A surface that mixes exposed hydrocarbon with charged side chains poses a double problem: a binder has to cover the nonpolar parts while accommodating neighboring charges that are already well solvated by water. The site considered here, on a bacterial DUF86 domain-containing protein, is such a surface, and the binder is a two-helix minibinder of 71 residues. All structures and binding effects described are computed rather than measured, so they may be mistaken.

Target sequence: MIDCDSVPAKVAIIQRCLDRIRSVTGMDPASLDDIDRHDIVVLNLQRAVQSAIDLCAHTFAAHGYEMPATPRDIFAALEQRGLFSTASARAMQKMCGFRTIAVRDNRNLSPDVLKAILVHHLFDLETLLYQ

Starting binder: SEEEDLEEEDFLELMEEIIRQLQRELMRLLRKQRRTGSAKVARQIRRTRRRLASVTANYRARAAAHRRRMQ

Folding the sequences together gives this model.
Amino acid sequence: MIDCDSVPAKVAIIQRCLDRIRSVTGMDPASLDDIDRHDIVVLNLQRAVQSAIDLCAHTFAAHGYEMPATPRDIFAALEQRGLFSTASARAMQKMCGFRTIAVRDNRNLSPDVLKAILVHHLFDLETLLYQ
Amino acid sequence: SEEEDLEEEDFLELMEEIIRQLQRELMRLLRKQRRTGSAKVARQIRRTRRRLASVTANYRARAAAHRRRMQ
């Protein structure tokens, strides 16, 4: 049985993180030249990705499957079982890589990479909520 | 660690996709410029080229460092 409180809470966290990103940036990549907005976006994006991992882990566990060793493998396993499209699984694995770099190596994260994620890859997280 | 290496490979693949997206956008803008000669489109081309150069340089540096760690 899926924990009903945990699933809605994770969805709500993802939605709030995306709303916060949209609010502080106006979806204008130039806004990320401001260090405070840059930091707010990085924080909210990594939190959204973590909540997506947790959400998918709960779904995987609810199906009674053996839990994969890594967050990125959860998305591959969901795809293998027909619960995720190949496109969505790969998109989320790439965002797992971004999350790790943002946490461990933030100083070396190019602002232009973050700008491209804002313009092109927020949709990947939104799409996950409909699956 | 092995997990860290896989996560770096995933991020490098994200950067590759971003580079492809910027290249496609640049090609669309170049075609539009030939049709219109617009100053607005010319500014968009310069901005897109700068962003493409920046992401490509960062990608190359990260990929080279990763390759050295895997040796």

In the starting model, the binder's first helix lays F11, L14 and I18 along a strip that includes target F98, I101, V113, A116 and I117. The acidic residues of this helix face target R72, K94 and R104, while the second helix meets the region around target D112. Each candidate is made from, and compared with, the best design so far, called the template.

## Candidate 1: E7R

E7R comes out behind in the prediction. The original glutamate hydrogen-bonds to target T100 and forms a salt bridge with target R104, whereas the arginine variant cannot be placed reliably. Repulsion from R104 is a plausible cause. The starting design remains the template.

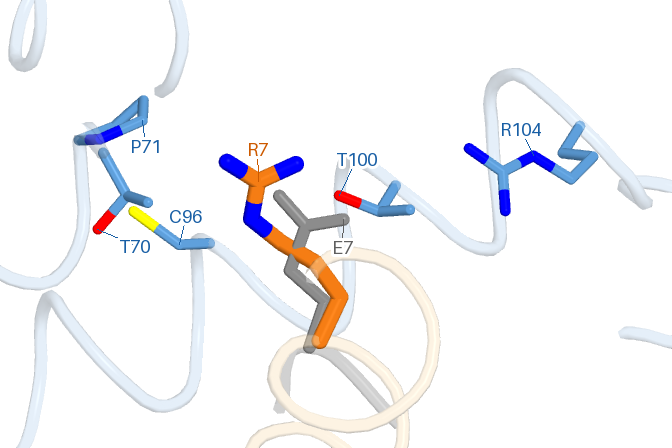
E7R beside target T70, T100 and R104, with the old side chain in gray, the new one in orange and target residues in blue. The close-ups each come from a single predicted structure, whose polar contacts are dashed; the discussion ignores those that don't recur across predictions.

## Candidate 2: E7A

E7A is favored by the calculation and becomes the template. Alanine still rests on target T100 but gives up the hydrogen bond and the salt bridge, and binder E3, N58 and R62 lose some packing. The contacts alone do not explain the gain. Possibly the glutamate's polar bonds fail to repay the cost of stripping water from its carboxylate.

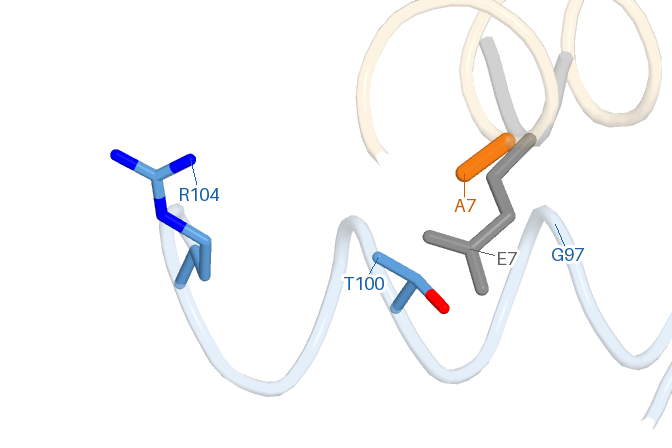
E7A with target G97, T100 and R104.

## Candidate 3: E17I

The calculation strongly disfavors E17I. In the template, E17 only grazes target K94 and H121, yet with isoleucine no dependable complex emerges. A branched hydrocarbon offers nothing to the polar groups of these neighbors, which may matter more than the light contact suggests.

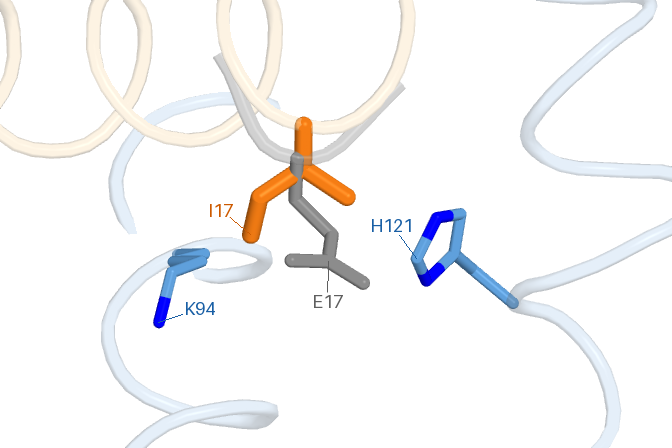
E17I with target K94 and H121.

## Candidate 4: A57I

A57I leaves the prediction essentially unchanged and is not kept. Neither side chain makes lasting contact with the target from this position on the second helix. A new contact between binder R51 and target P29 brings no evident benefit.

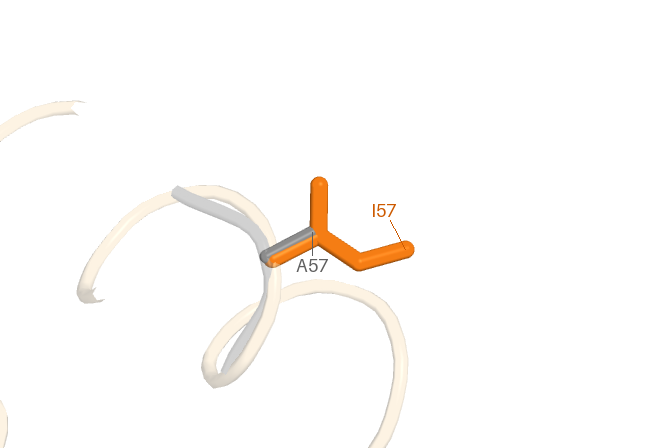
A57I, with no target residue near enough to be drawn.

## Candidate 5: E25D

With E25D, the candidate comes out level with the template. Glutamate at this first-helix position has no steady partner, while aspartate hydrogen-bonds to target H120, and binder R51 gains contact with target K115. An exposed hydrogen bond may simply replace one made to water. E25 stays.

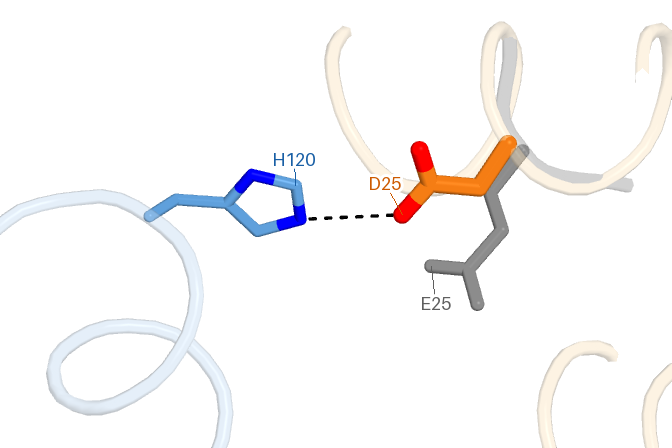
E25D with target H120.

## Candidate 6: E17W

E17W comes out far behind in the prediction. The glutamate's light contact with target K94 and H121 gives way to a complex of uncertain geometry. Isoleucine and tryptophan differ greatly in shape but fare alike, suggesting that this position needs a flexible polar group able to accept a hydrogen bond.

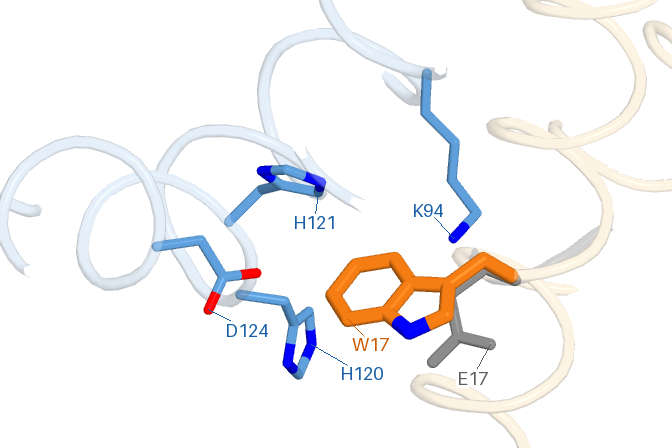
E17W with target K94, H120, H121 and D124.

## Candidate 7: D10Y+F11Y

D10Y+F11Y is heavily disfavored by the calculation. In the template, D10 forms a salt bridge with target R72 and touches target Q93, while F11 sits among target G97, F98, I101, L109 and V113. The double mutant has no trustworthy placement. Losing the ion pair or pushing a hydroxyl into nonpolar surroundings could each be responsible.

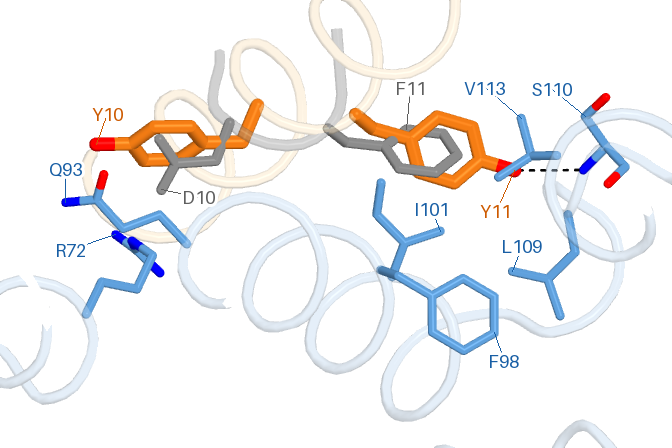
D10Y+F11Y with target R72, Q93, F98, I101, L109 and V113.

## Candidate 8: A7R+E13H

A7R+E13H falls far behind in the prediction. The template's A7 lies against target T100, and its E13 pairs with target R90 while leaning on target K94. The variant's contacts cannot be read with confidence. Both mutations make the first helix less negative opposite a basic surface, a likely liability that agrees with E7R.

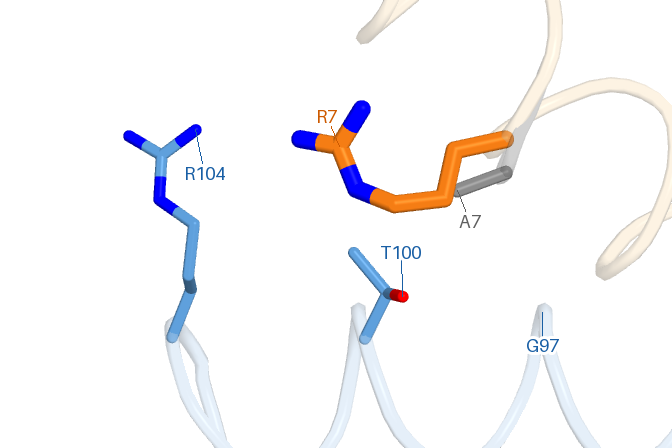
A7R, with the variant laid onto the template's pose, beside target G97, T100 and R104.

## Candidate 9: E17Q+R51M

E17Q+R51M comes out ahead in the prediction, and both mutations enter the template. Where E17 makes only glancing contact, Q17 hydrogen-bonds to target K94 and rests against target H121. On the second helix, R51 touches target D112 but sits near the like charge of target K115; methionine merely brushes these residues and target A116. The gain may reflect the new hydrogen bond, relief of repulsion, or both.

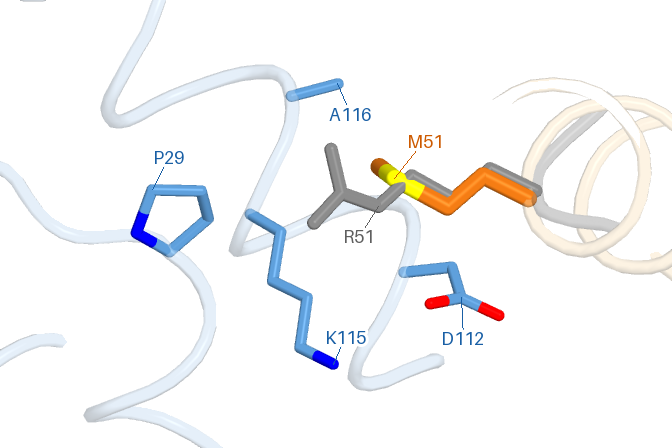
R51M with target P29, D112, K115 and A116.

## Candidate 10: L14F+Q17R

The prediction puts L14F+Q17R far behind. L14 fits between target K94, I117 and H121, next to the hydrogen bond from Q17, and the variant finds no convincing arrangement. A rigid ring may crowd the leucine's space, and arginine would confront target K94 with a positive charge. The two effects cannot be separated here.

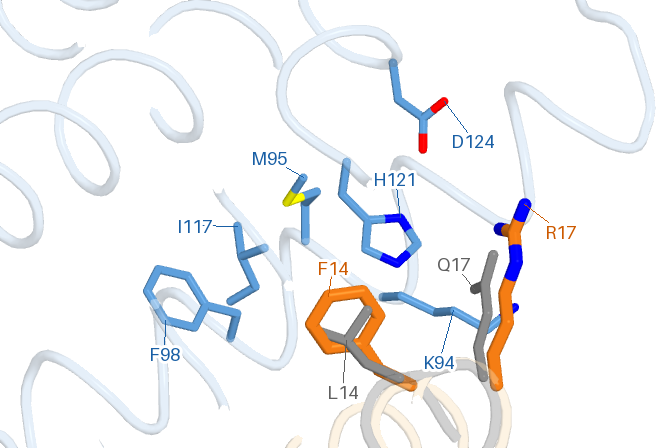
L14F+Q17R with target K94, F98, I117 and H121.

## Candidate 11: A7L+Q21E

A7L+Q21E is neither favored nor disfavored, so the template stands. Leucine reaches beyond target T100 to target R72, C96 and G97, and glutamate preserves the hydrogen bond from Q21 to target H121. Binder E3 gains packing while D10 and E13 lose some, so the larger side chain may only redistribute contact.

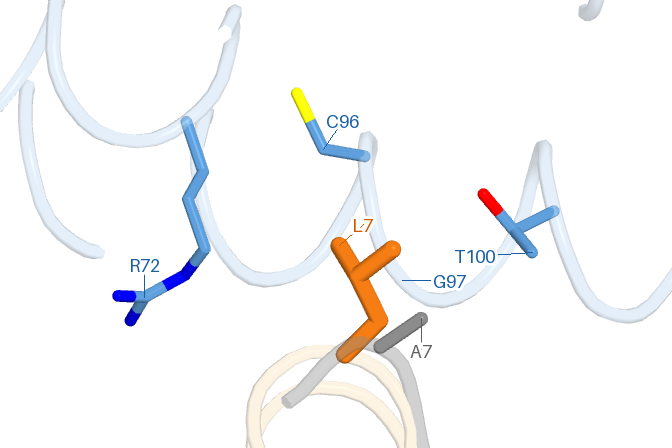
A7L with target R72, C96, G97 and T100.

## Candidate 12: A39G

A39G makes no appreciable difference to the calculation and is set aside. This second-helix position has no steady contact with the target as either residue. Glycine generally destabilizes helices, but no such penalty is apparent here.

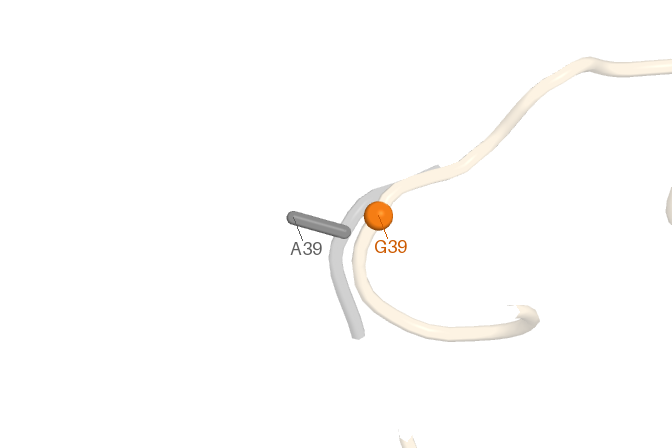
A39G, with no target residue within drawing distance.

## Candidate 13: R62M

The calculation favors R62M, which is carried forward. In the template, R62 on the second helix lies close to target R104. Methionine removes that meeting of positive charges and lightly touches target I101 and L109. Binder E8 now contacts target I101 and pairs with R104, and binder D10 gains a salt bridge to target R90. The benefit probably owes more to improved electrostatics than to the methionine's own packing.

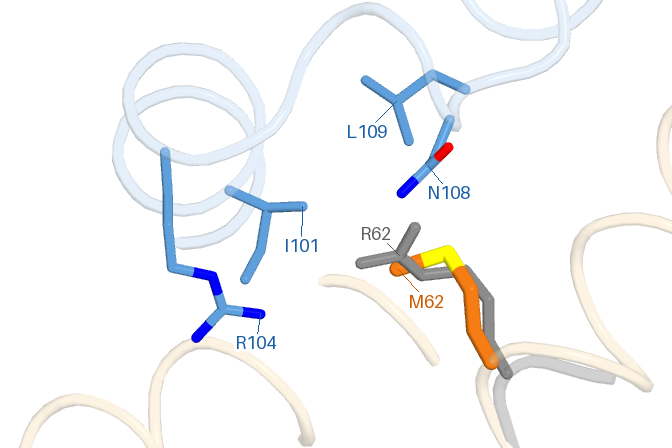
R62M with target I101, R104, N108 and L109.

## Candidate 14: E3L+E13K+I18V+N58R

E3L+E13K+I18V+N58R is strongly disfavored by the calculation. In the template, E3 touches target T70, E13 pairs with target R90, I18 covers target A116, and N58 hydrogen-bonds to the backbone of target N108 and S110. The variant yields no reliable complex. Charge reversal opposite R90 and loss of the asparagine's fit to the loop are reasonable suspects, though neither is tested alone.

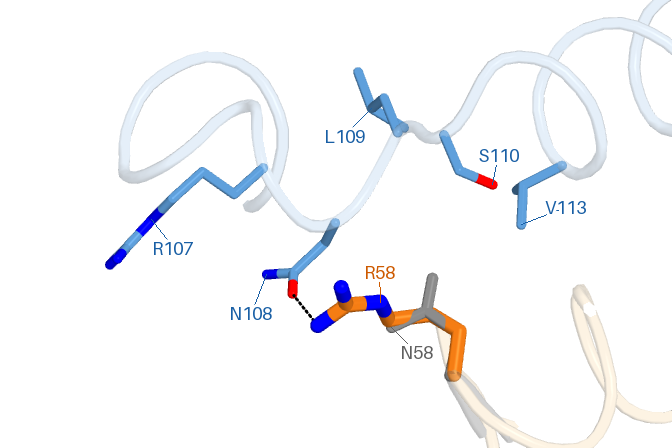
N58R with target R107, N108, L109, S110 and V113.

## Candidate 15: I18W+Q21S+M51R+V55G

I18W+Q21S+M51R+V55G comes out far behind the template. Tryptophan spreads from target A116 onto target P29, D112 and K115, hydrogen-bonding to D112, and serine bonds to target H120 in place of H121. Arginine pairs with target D33 but again approaches K115, while glycine gives up most of the valine's contact with target D112 and V113.

Along the first helix, binder A7 and D10 gain contacts, but E8, D10 and F11 lose others. The bulky indole may shift the binder as the glycine removes support. New contacts evidently do not guarantee better predicted binding.

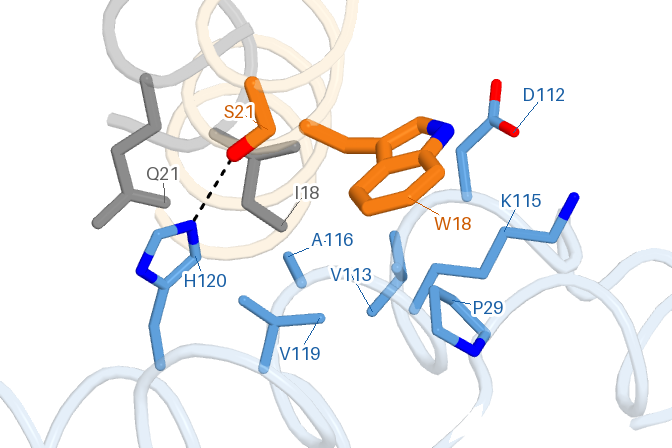
I18W+Q21S with target P29, D112, K115, A116 and H120.

## Candidate 16: L6V+A7Q+E8G+R50Y

L6V+A7Q+E8G+R50Y roughly ties with the template and is not adopted. Valine sits more firmly on target R72, and glutamine adds a hydrogen bond to target T100. Glycine forfeits the contacts of E8 with target I101 and R104, while tyrosine, like R50, only skims target D112. Gains and losses may cancel, or each may be small.

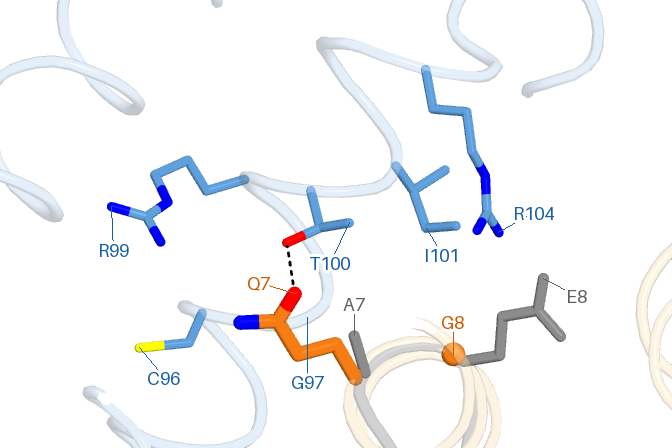
A7Q+E8G with target G97, T100, I101 and R104.

## Candidate 17: S54K

S54K comes out behind in the prediction. From the second helix, serine hydrogen-bonds to target S110 and D112. Lysine still lies against D112 but loses those bonds and forms no salt bridge. A short, well-placed hydroxyl appears to suit this spot better than a long side chain of complementary charge.

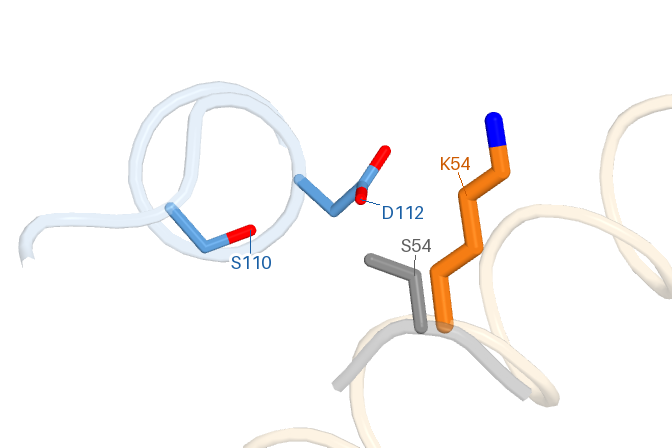
S54K with target S110 and D112.

## Candidate 18: L6A

The calculation is indifferent to L6A, and the template keeps its leucine. Both side chains make only marginal contact with target R72, suggesting that bulk at this edge of the first helix contributes little.

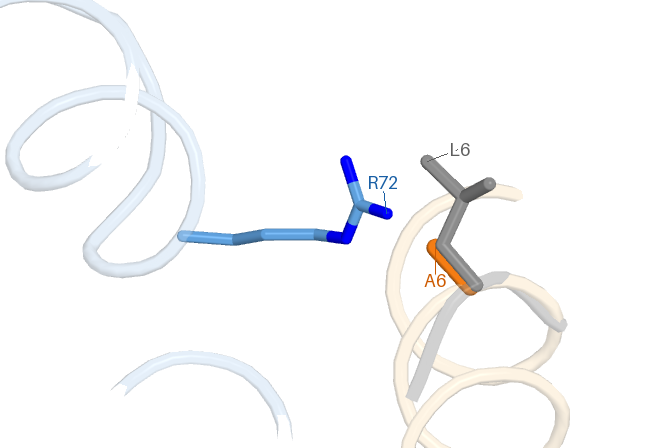
L6A with target R72.

## Candidate 19: L6A+F11L+R47E+M70L

L6A+F11L+R47E+M70L is favored by the calculation and becomes the template. L11 keeps the phenylalanine's contacts with target F98 and I101 but releases target G97, L109 and V113, and binder M15 now covers V113. A6 still grazes target R72, and binder position 70 stays out of the interface. E47, replacing an arginine with no steady partner, brings a like charge near target D112, and binder D10 loses its bridge to target R90.

These contacts do not clearly account for the gain. Repacking around L11 and M15 is one possibility, but only L6A has been examined alone, with no effect.

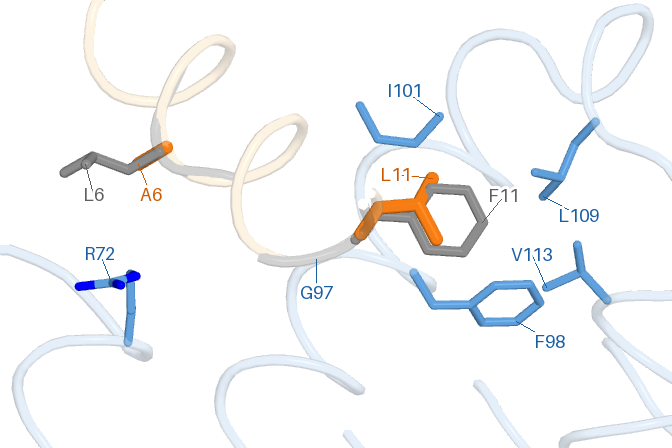
L6A+F11L with target R72, G97, F98, I101, L109 and V113.

## The resulting design

Candidate 19 is the best overall. It carries L6A+E7A+F11L+E17Q+R47E+R51M+R62M+M70L, comes out far ahead of the starting design in the prediction, and has a confidently modelled interface.

Final binder: SEEEDAAEEDLLELMEQIIRQLQRELMRLLRKQRRTGSAKVARQIRETRRMLASVTANYRAMAAAHRRRLQ

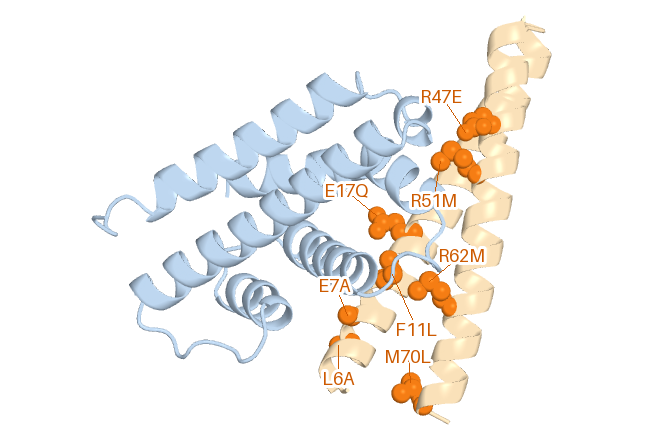
The whole final complex, with the target in pale blue, the binder in pale orange and side chains that differ from the start as orange spheres.

## What the target asks of a binder

The predictions favor a first helix with a ridge of medium-sized nonpolar side chains: L11 on target F98 and I101, L14 on target I117, M15 on target V113, and I18 on target A116. V55 supports this ridge from the second helix. Candidates that enlarge position 11, 14 or 18 with an aromatic side chain all fall far behind, although each also carries other mutations.

Around the ridge, the favored designs match polar groups to specific partners. Acidic E4, D10 and E13 meet target R104, R72 and R90, respectively. Q17 and Q21 hydrogen-bond to target K94 and H121, and the compact S54 and N58 engage the target from N108 to D112. Position 7 does well as alanine, and other uncharged residues there appear tolerated in combination. Neutral methionine serves at positions 51 and 62, with the clearer evidence at 62.

The predictions argue against positive charge at positions 7 and 62, near target R104, and less directly at 13, 17 and 51, near target R90, K94 and K115. They also disfavor hydrophobic replacements at 17 and lysine at 54, while the mutations at 6, 25, 39 and 57 change little on their own. Overall, they favor a modest nonpolar core, well-placed hydrogen bonds and less cationic repulsion over simply adding contact.